# Reading a nanobody interface with YoeB, edit by edit

A lone phenylalanine sat among the charged side chains of a helix in the target, the putative mRNA interferase YoeB from Bacteroidota. That helix, a second helix and a nearby strand formed the site for a 124-residue nanobody. All structures and binding effects described here were computed, and none was measured.

Target sequence: MGRYSVTVTDKAKKDLSYLHKSGGKSLLKRIERIFEELGENPYSGIGKPEQLKNNLAGLWSRRIDKKHRLVYQIIEQTVTVVVIAARGHYDDK

Starting binder sequence: EVQLVESGGGLVQPGGSLRLSCAASGFTFTIQSRIGWVRRAPGKGEELVARLSILLDVTSYADSVKGRFTISADISKNTAYLQMNSLRVEDTAVYYCARLSLSRDSLSDVIDYWGQGTLVTVSS

This is the structural model for those sequences.
């Protein structure tokens, strides 16, 4: 297991379940890879990890596919990643 | 030390059922865990018959066992299971519990650790 504990909110579980139903085997594998990387090193990996701005400041995202991002918080004090949502690009990008 | 210990194998008649267990030690199953059941029949290669992604409780099965086998896990007991129903002579094999990871290059499943296996014999 990696260095970080990874937890998932109820919203994130619902979002990911929806994406799995609409995506194929490759989408599931990509989600699994991202979660593996979050446990190992949440600051780097596939999907271009980046910090979010404005009303989501302090959170991170990674691209799941062309339309969706995984949103998560890195809590260094407890060495924990909290996955908050898997959501579409809001309005712009 | 990471270990996976299978149990529950044995001799069963065609049409019967068997439940295999896989107790993990040296690590804990988490939402990131992926578990597989692999079988080796005499003269045959390895076949991944069932795969579980705990994150979304997503399962997949080889066509040869679909509808008859069910993989599951109980995180609180650190144990995975394979329920095998409507068994056929062709299901005779040594069954291995496997911890899976993803290849960093190709997103293919890679077996991290194997158990020692448990023999399932389906015979009249």
């Amino acid at each position: 297991m990696g260095r970080y504990s990874v937890t998932v909110t109820d919203k994130a579980k619902k979002d990911l379940s929806y994406l799995h139903k609409s995506g194929g085997k490759s989408l599931l594998k990509r989600i699994e890879r991202i979660f593996e990387e979050l446990g190992e090193n949440p600051y780097s990996g596939i999907g271009k990890p980046e910090q979010l701005k404005n009303n989501l400041a302090g959170l991170w995202s990674r691209r799941i596919d062309k339309k969706h991002r995984l949103v998560y918080q890195i809590i260094e004090q407890t060495v924990t990643v909290v996955v908050i949502a898997a959501r579409g690009h809001y309005d712009d990008k | 030390e990471v270990q996976l210990v299978e149990s529950g194998g044995g001799l069963v008649q065609p049409g019967g059922s068997l439940r295999l267990s896989c107790a993990a030690s040296g690590f804990t199953f988490t939402i990131q865990s992926r578990i597989g059941w692999v079988r080796r029949a005499p003269g045959k290669g390895e076949e991944l018959v069932a795969r579980l992604s705990i994150l979304l409780d997503v399962t997949s099965y080889a066509d040869s066992v679909k509808g008859r086998f069910t993989i599951s896990a109980d995180i609180s007991k650190n144990t995975a299971y394979l329920q095998m129903n409507s068994l056929r002579v062709e299901d005779t094999a040594v069954y291995y519990c496997a911890r899976l990871s993803l290849s960093r290059d190709s997103l293919s499943d890679v077996i991290d650790y194997w158990g020692q296996g448990t023999l399932v014999t389906v015979s009249s």

Numbering ran sequentially along each chain, without an antibody scheme. The binder's first loop, CDR1, lay against the phenylalanine, target F35, and the strand at V6 to V8. CDR2 reached target L16, H20, L28 and E32, while CDR3 lay along target K29 and R33. Each mutant was made from, and compared with, the best design so far, called the reference. Edits always refer to binder residues.

## 1. S33->Y

S33, in CDR1, had no stable contact with the target. Replacing it with tyrosine was predicted to be very helpful, and this mutant became the reference. The new ring only grazed target M1 and G2, too little to explain the gain. Nearby, binder I31 gained contact with target F35 and binder R34 formed a salt bridge with target E32, so the tyrosine may have acted by settling the loop.

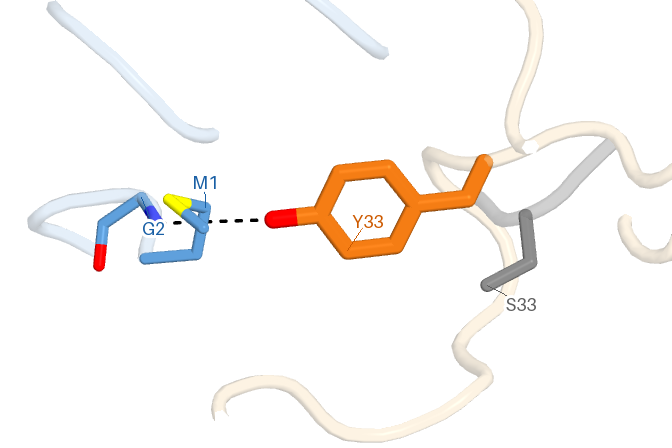
S33->Y beside target M1 and G2, with the old side chain gray, the new one orange and target residues blue. The close-ups each come from a single predicted structure, whose polar contacts are dashed; a bond that most other predictions lack is treated as absent in the text.

## 2. I31->P, Q32->S and V58->Y

In CDR1, I31 touched target V6, T7, V8 and F35, and Q32 touched V6. In CDR2, V58 rested against target H20 and L28. Together the edits were predicted to be harmful, and the reference stayed. P31 kept only target F35, S32 hydrogen-bonded to the F35 backbone, and Y58 kept only target H20. Lost nonpolar contact was a possible cause, but no single edit could be blamed.

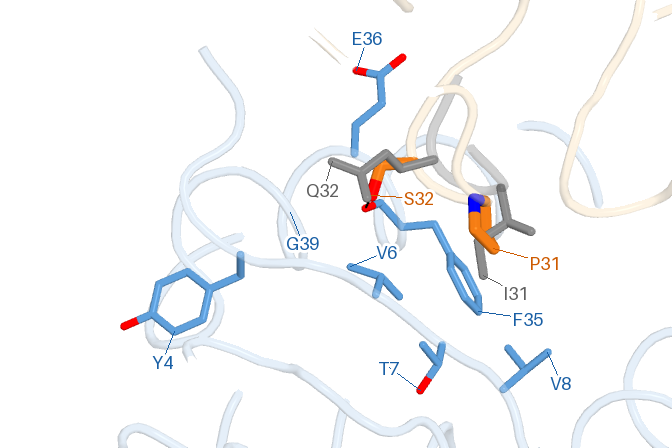
Q32->S and I31->P, with target V6, T7, V8 and F35.

## 3. I31->D, Q32->N and L102->P

I31 and Q32 lay on the target strand, while L102, in CDR3, leaned on target K29, E32 and R33 and made a backbone hydrogen bond to E36. This combination was predicted to be very harmful. The binder could not be placed reliably, leaving no contacts to read. Aspartate may have suited the nonpolar patch poorly, and proline, which lacks a backbone NH, may have disrupted the bond to target E36.

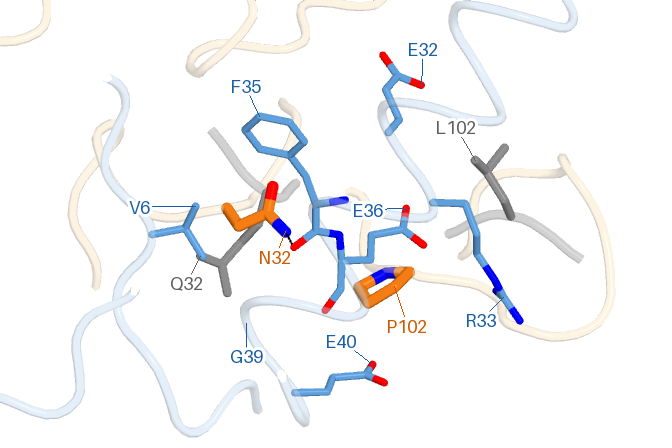
Q32->N and L102->P, with target V6, E32, R33, F35 and E36.

## 4. R34->H

R34, in CDR1, formed salt bridges with target E32 and E36, a helical turn apart. Histidine here was predicted to be very harmful. It still touched E32 and hydrogen-bonded to E36, but the salt bridges were gone. Being shorter and mostly uncharged, it probably could not stand in for an arginine spanning these glutamates.

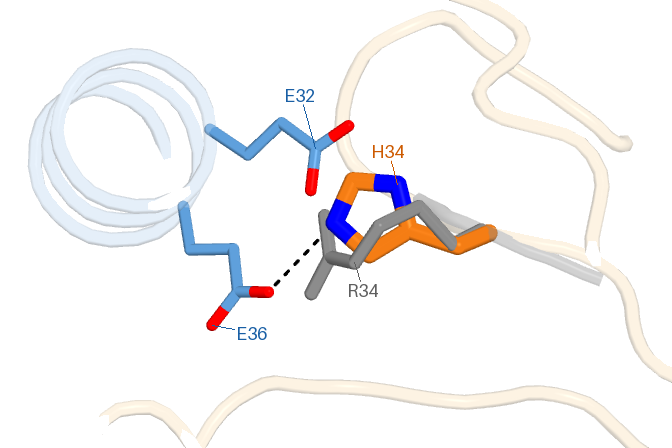
R34->H, with target E32 and E36.

## 5. I31->L, L102->V and L107->Y

I31 covered the target strand and F35, L102 lay along target K29, E32 and R33, and L107, also in CDR3, touched K29 and R33. The edits were predicted to be harmless, with no gain, and were not kept. L31 lost target T7, V102 lost target E32 but added a backbone hydrogen bond to R33, and Y107 met target R30, R33 and I46. Gains and losses may have cancelled.

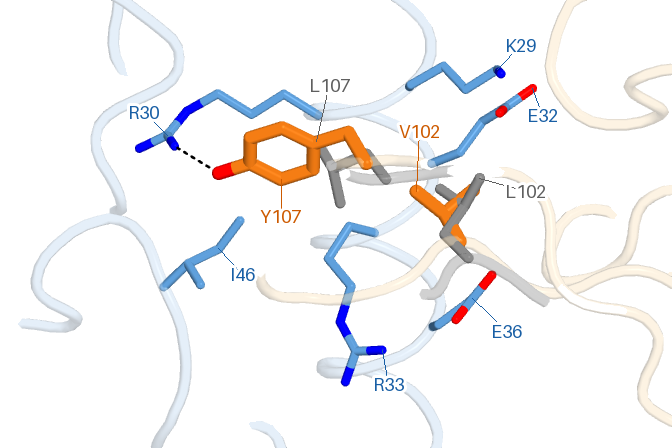
L102->V and L107->Y, with target K29, R30, E32, R33 and I46.

## 6. Q32->W

Binder Q32 touched only target V6. Putting tryptophan in its place was predicted to be very harmful, and no dependable model of the complex emerged. The large, rigid ring may not have fitted between the target's strand and helix, though there were no contacts to confirm this.

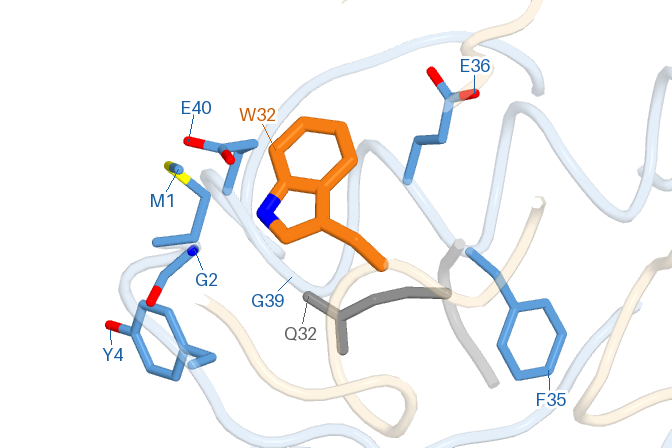
Q32->W overlaid on the reference pose, with target Y4, F35, E36 and G39.

## 7. V58->Y, L107->G and S108->G

V58 met target H20 and L28, L107 met target K29 and R33, and its neighbor S108 had no lasting partner. The mutant was predicted to be very harmful. Y58 again lost target L28, and G107 kept only a backbone hydrogen bond to K29. Binder L56 also left target L16 and H20, and binder D109 lost its salt bridge with K29. The tyrosine may have displaced CDR2, or the adjacent glycines may have loosened CDR3.

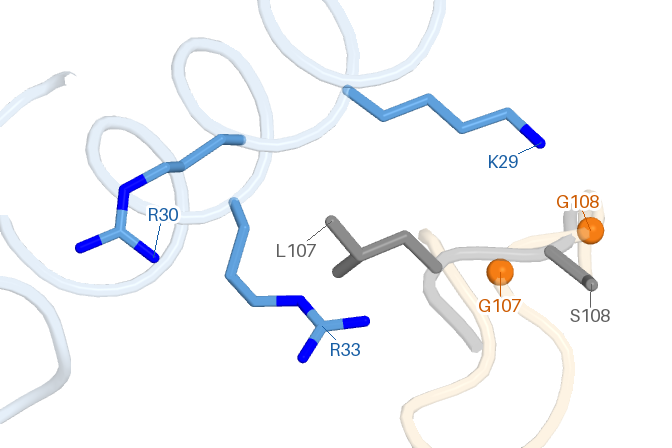
L107->G and S108->G, with target K29, R30 and R33.

## 8. L102->V

L102 lay against target K29, E32 and R33, with its backbone bonded to E36. Alone, the edit to valine was predicted to be helpful, and it joined Y33 in the reference. V102 gave up target E32 but added a backbone hydrogen bond to R33. Binder R104 reached target I46, while binder L107 left K29. In this setting, the shorter, branched side chain perhaps let CDR3 sit more favorably.

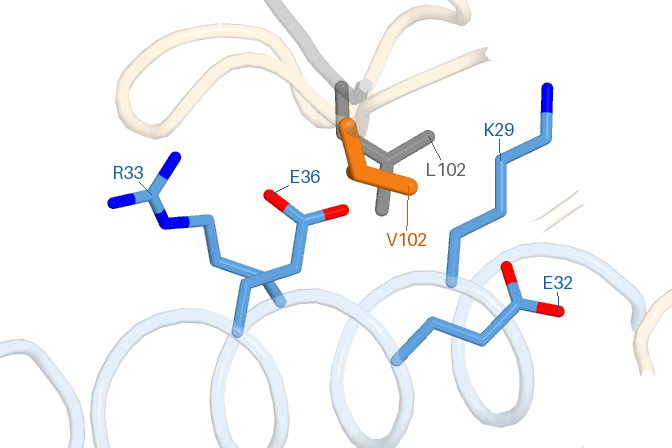
L102->V, with target K29, E32, R33 and E36.

## 9. V102->A

V102 touched target K29 and R33 and made backbone hydrogen bonds to R33 and E36. Trimming it to alanine was predicted to be harmful. A102 lost the K29 contact and the bond to R33, and binder R104 left target I46. A methyl group was probably too small to support the loop against the helix.

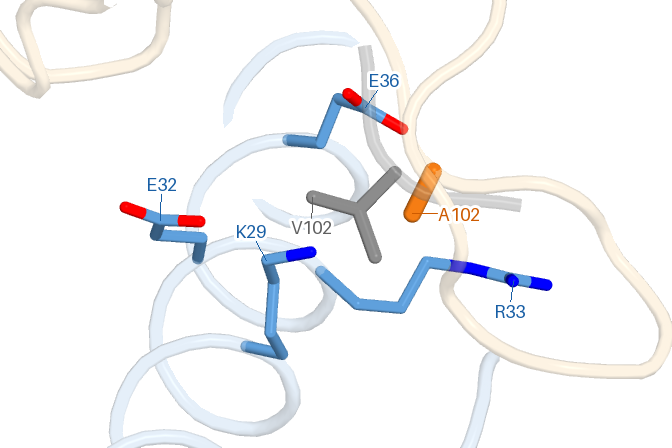
V102->A, with target K29, E32, R33 and E36.

## 10. I31->L, V102->H and R104->Y

I31 spanned the target strand and F35, V102 touched target K29 and R33, and R104, in CDR3, touched target I46. These edits were predicted to be very harmful as a set. L31 lost target V6 and F35, H102 traded K29 and R33 for a hydrogen bond to target E32, and Y104 only brushed R33. A polar ring at 102 may have been a poor fit, but the other edits could have contributed as much.

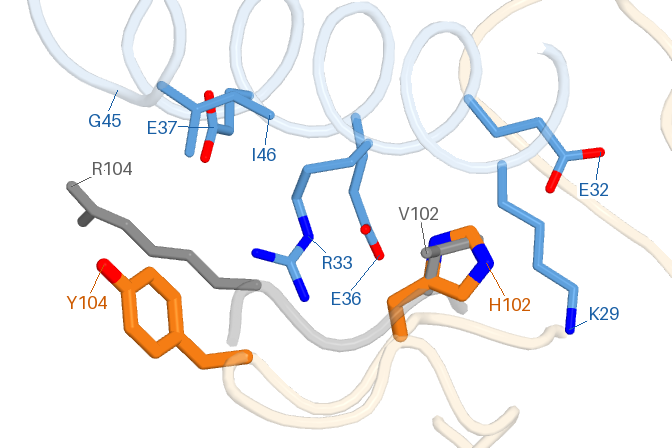
V102->H and R104->Y, with target K29, E32, R33, E36 and I46.

## 11. Q32->I

Binder Q32 still touched just target V6. Isoleucine was predicted to be harmless but no better, so glutamine stayed. I32 reached target F35 as well as V6, while binder I31 lost target V8. One nonpolar contact seemed to have been traded for another.

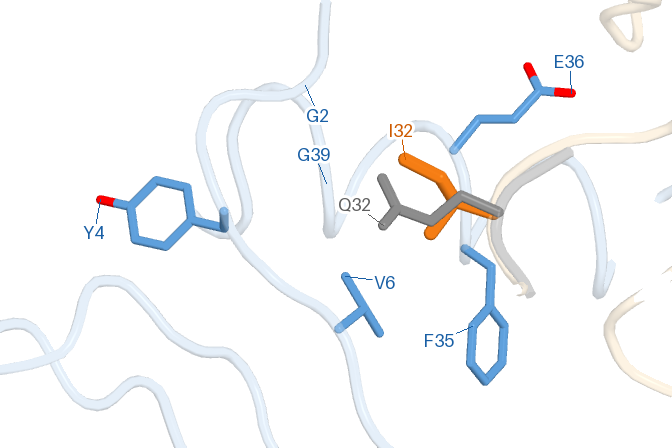
Q32->I, with target Y4, V6 and F35.

## 12. I31->P, R51->K and V102->L

I31 covered the target strand and F35, and V102 touched target K29 and R33. R51, in CDR2, formed a salt bridge with target E32 but sat near the similarly charged K29. The combination was predicted to be helpful, and all three edits entered the reference.

P31 touched target V8 and F35, K51 had no consistent partner, and L102 regained target E32. Binder Q32 gained contact with target F35 and a hydrogen bond to the Y4 backbone, and binder L55 reached target L16. A reshaped CDR1 or less repulsion near K29 could have helped, but this mutant could not separate them.

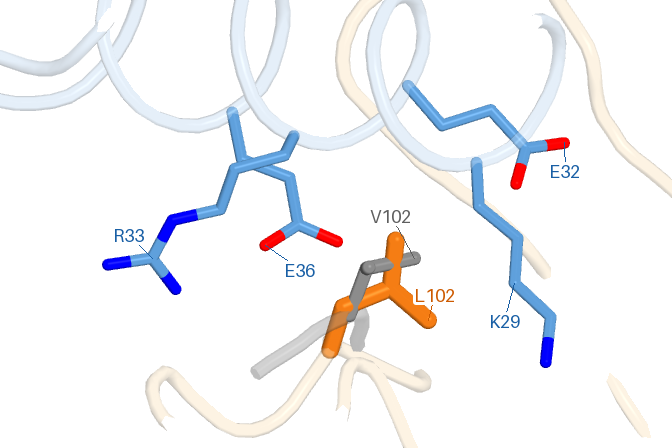
V102->L, with target K29, E32, R33 and E36.

## 13. P31->I

P31 rested on target V8 and F35. Restoring isoleucine was predicted to be very harmful. I31 actually touched more of the strand, regaining target V6 and T7, although binder Q32 lost F35. Proline's value in this reference therefore probably lay in restricting the backbone and positioning its neighbor. Its presence in mutant 2 had said little about proline itself.

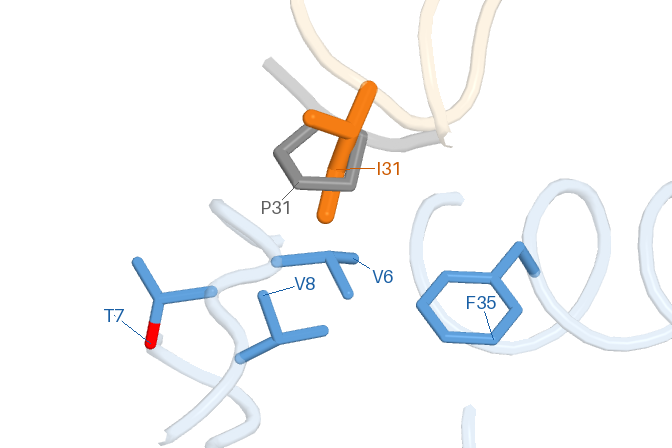
P31->I, with target V6, T7, V8 and F35.

## 14. L107->G

L107 lay against target K29 and R33, with a backbone hydrogen bond to K29. Removing its side chain was predicted to be harmless, and the reference was unchanged. G107 lost the side-chain contacts but kept the hydrogen bond. The leucine thus appeared dispensable here, suggesting that the loss in mutant 7 involved the other edits, although that reference was different.

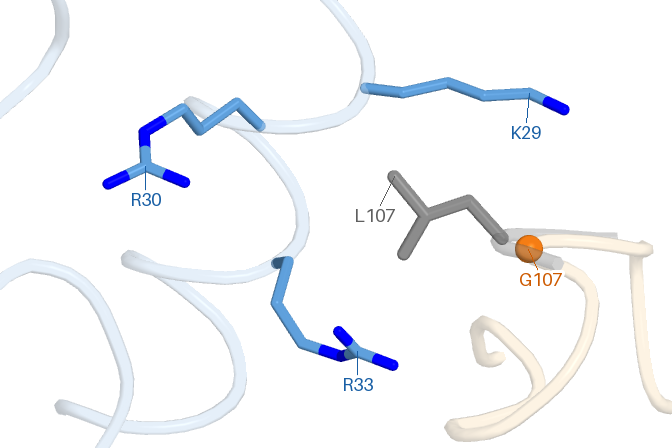
L107->G, with target K29, R30 and R33.

## 15. L102->V

L102 now touched target K29, E32 and R33, with backbone hydrogen bonds to R33 and E36. This time valine was predicted to be harmful, and leucine stayed. V102 exchanged contact with target E32 for E36, and binder R34 and K51 both came near the positive target K29. Leucine already had the bond to R33 that valine had added in mutant 8, so alongside P31 and K51, valine may have brought repulsion with little in return.

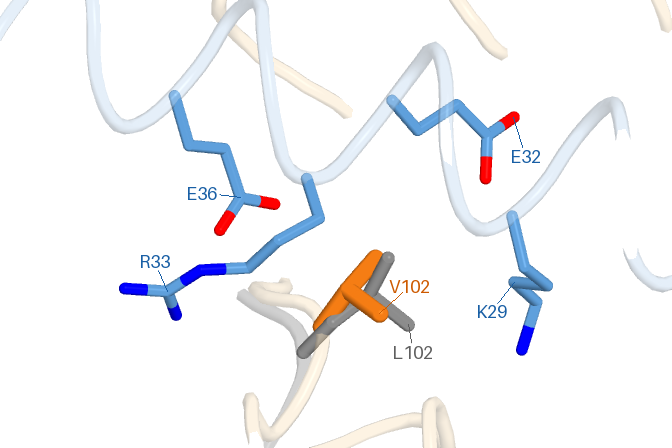
L102->V, with target K29, E32, R33 and E36.

## 16. S101->A

S101, in CDR3, made only glancing contact with target E36. The edit to alanine was predicted to be harmless and was not carried forward. A101 skimmed E36 in the same way, suggesting that the hydroxyl mattered little. Binder S53 lost its hydrogen bond to target E32, as in mutant 14, without evident cost.

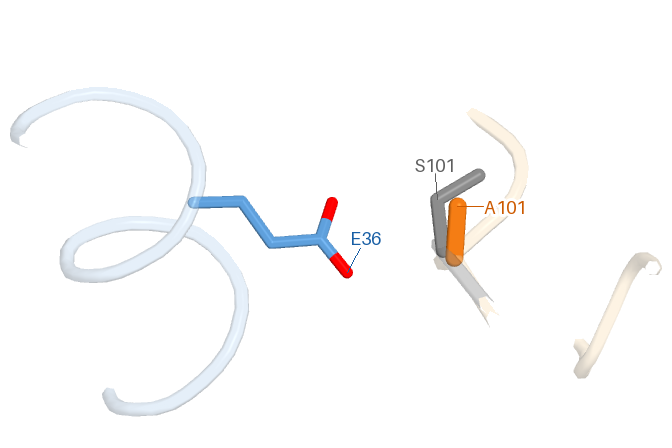
S101->A, with target E36.

## 17. Q32->R, R34->Y and D57->E

Q32 engaged target Y4, V6 and F35, R34 paired with target E32 and E36, and D57, in CDR2, had no regular contact. Changing all three was predicted to be very harmful, and the binder's position became uncertain. Losing the charge at 34 was a plausible cause, given mutant 4, but a long, charged residue at 32 could also have interfered.

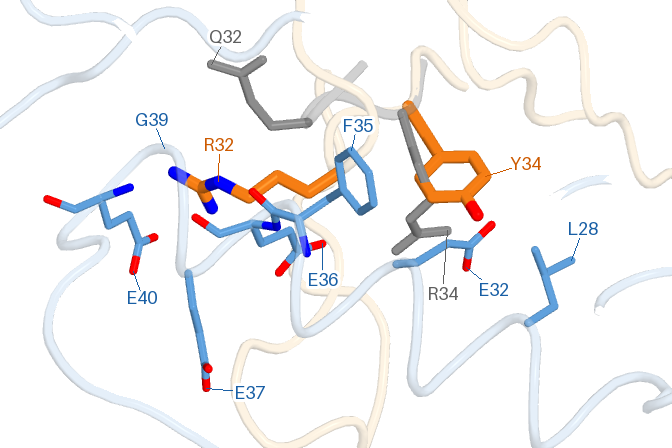
Q32->R and R34->Y overlaid on the reference pose, with target E32, F35 and E36.

## 18. R104->P

Binder R104 lay against target R33, bringing positive charges together. Proline was predicted to be harmless, with no advantage, and was not kept. P104 made only faint contact with R33, so relief from repulsion may have offset the lost packing.

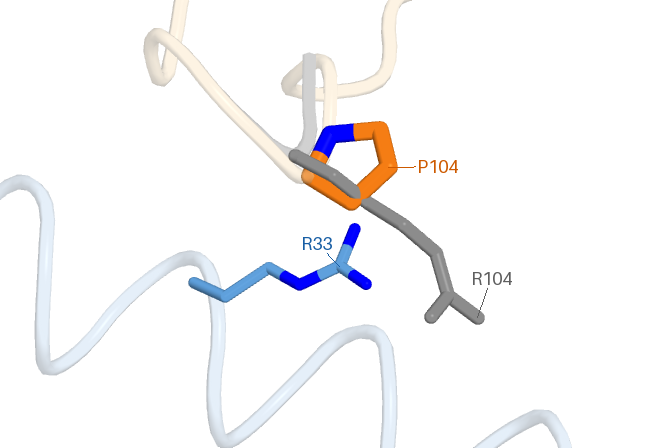
R104->P, with target R33.

## What this target wanted from a binder

The best design was mutant 12, which differed from the start by I31->P, S33->Y and R51->K. It was predicted to bind far better than the start, with moderate confidence in its modelled interface.

Final binder sequence: EVQLVESGGGLVQPGGSLRLSCAASGFTFTPQYRIGWVRRAPGKGEELVAKLSILLDVTSYADSVKGRFTISADISKNTAYLQMNSLRVEDTAVYYCARLSLSRDSLSDVIDYWGQGTLVTVSS

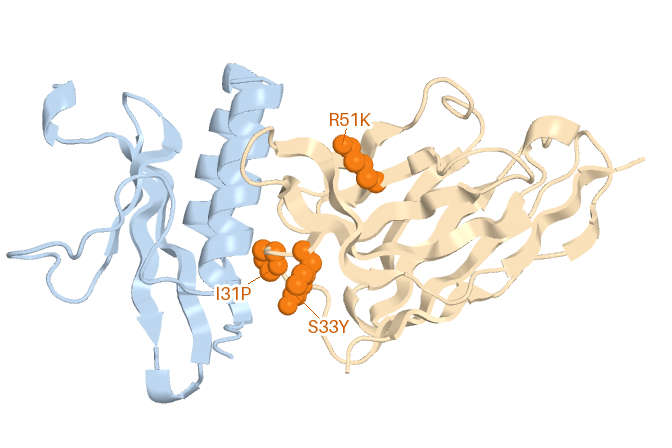
The final complex, with the target pale blue, the binder pale orange and side chains that differ from the start as orange spheres.

In CDR1, the predictions favored a long, positive side chain, R34, facing target E32 and E36. They also favored P31 against target V8 and F35, and tyrosine at 33, both perhaps for their effect on loop shape. Binder position 32 accepted the medium-sized glutamine or isoleucine.

In CDR2, the favored designs kept nonpolar L55, L56 and V58 over target L16, H20, L28 and F35, although none was edited alone. In CDR3, the predictions favored a branched, nonpolar residue at 102 against target K29 and R33: valine alongside binder I31 and R51, but leucine alongside P31 and K51. Binder positions 101, 104 and 107 each tolerated a smaller side chain.

The predictions disfavored histidine at binder position 34, tryptophan at 32, alanine at 102 and, in the final design, isoleucine at 31. Tyrosine at 58 and proline or histidine at 102 appeared only in combinations predicted to be harmful, so the case for avoiding them was less certain.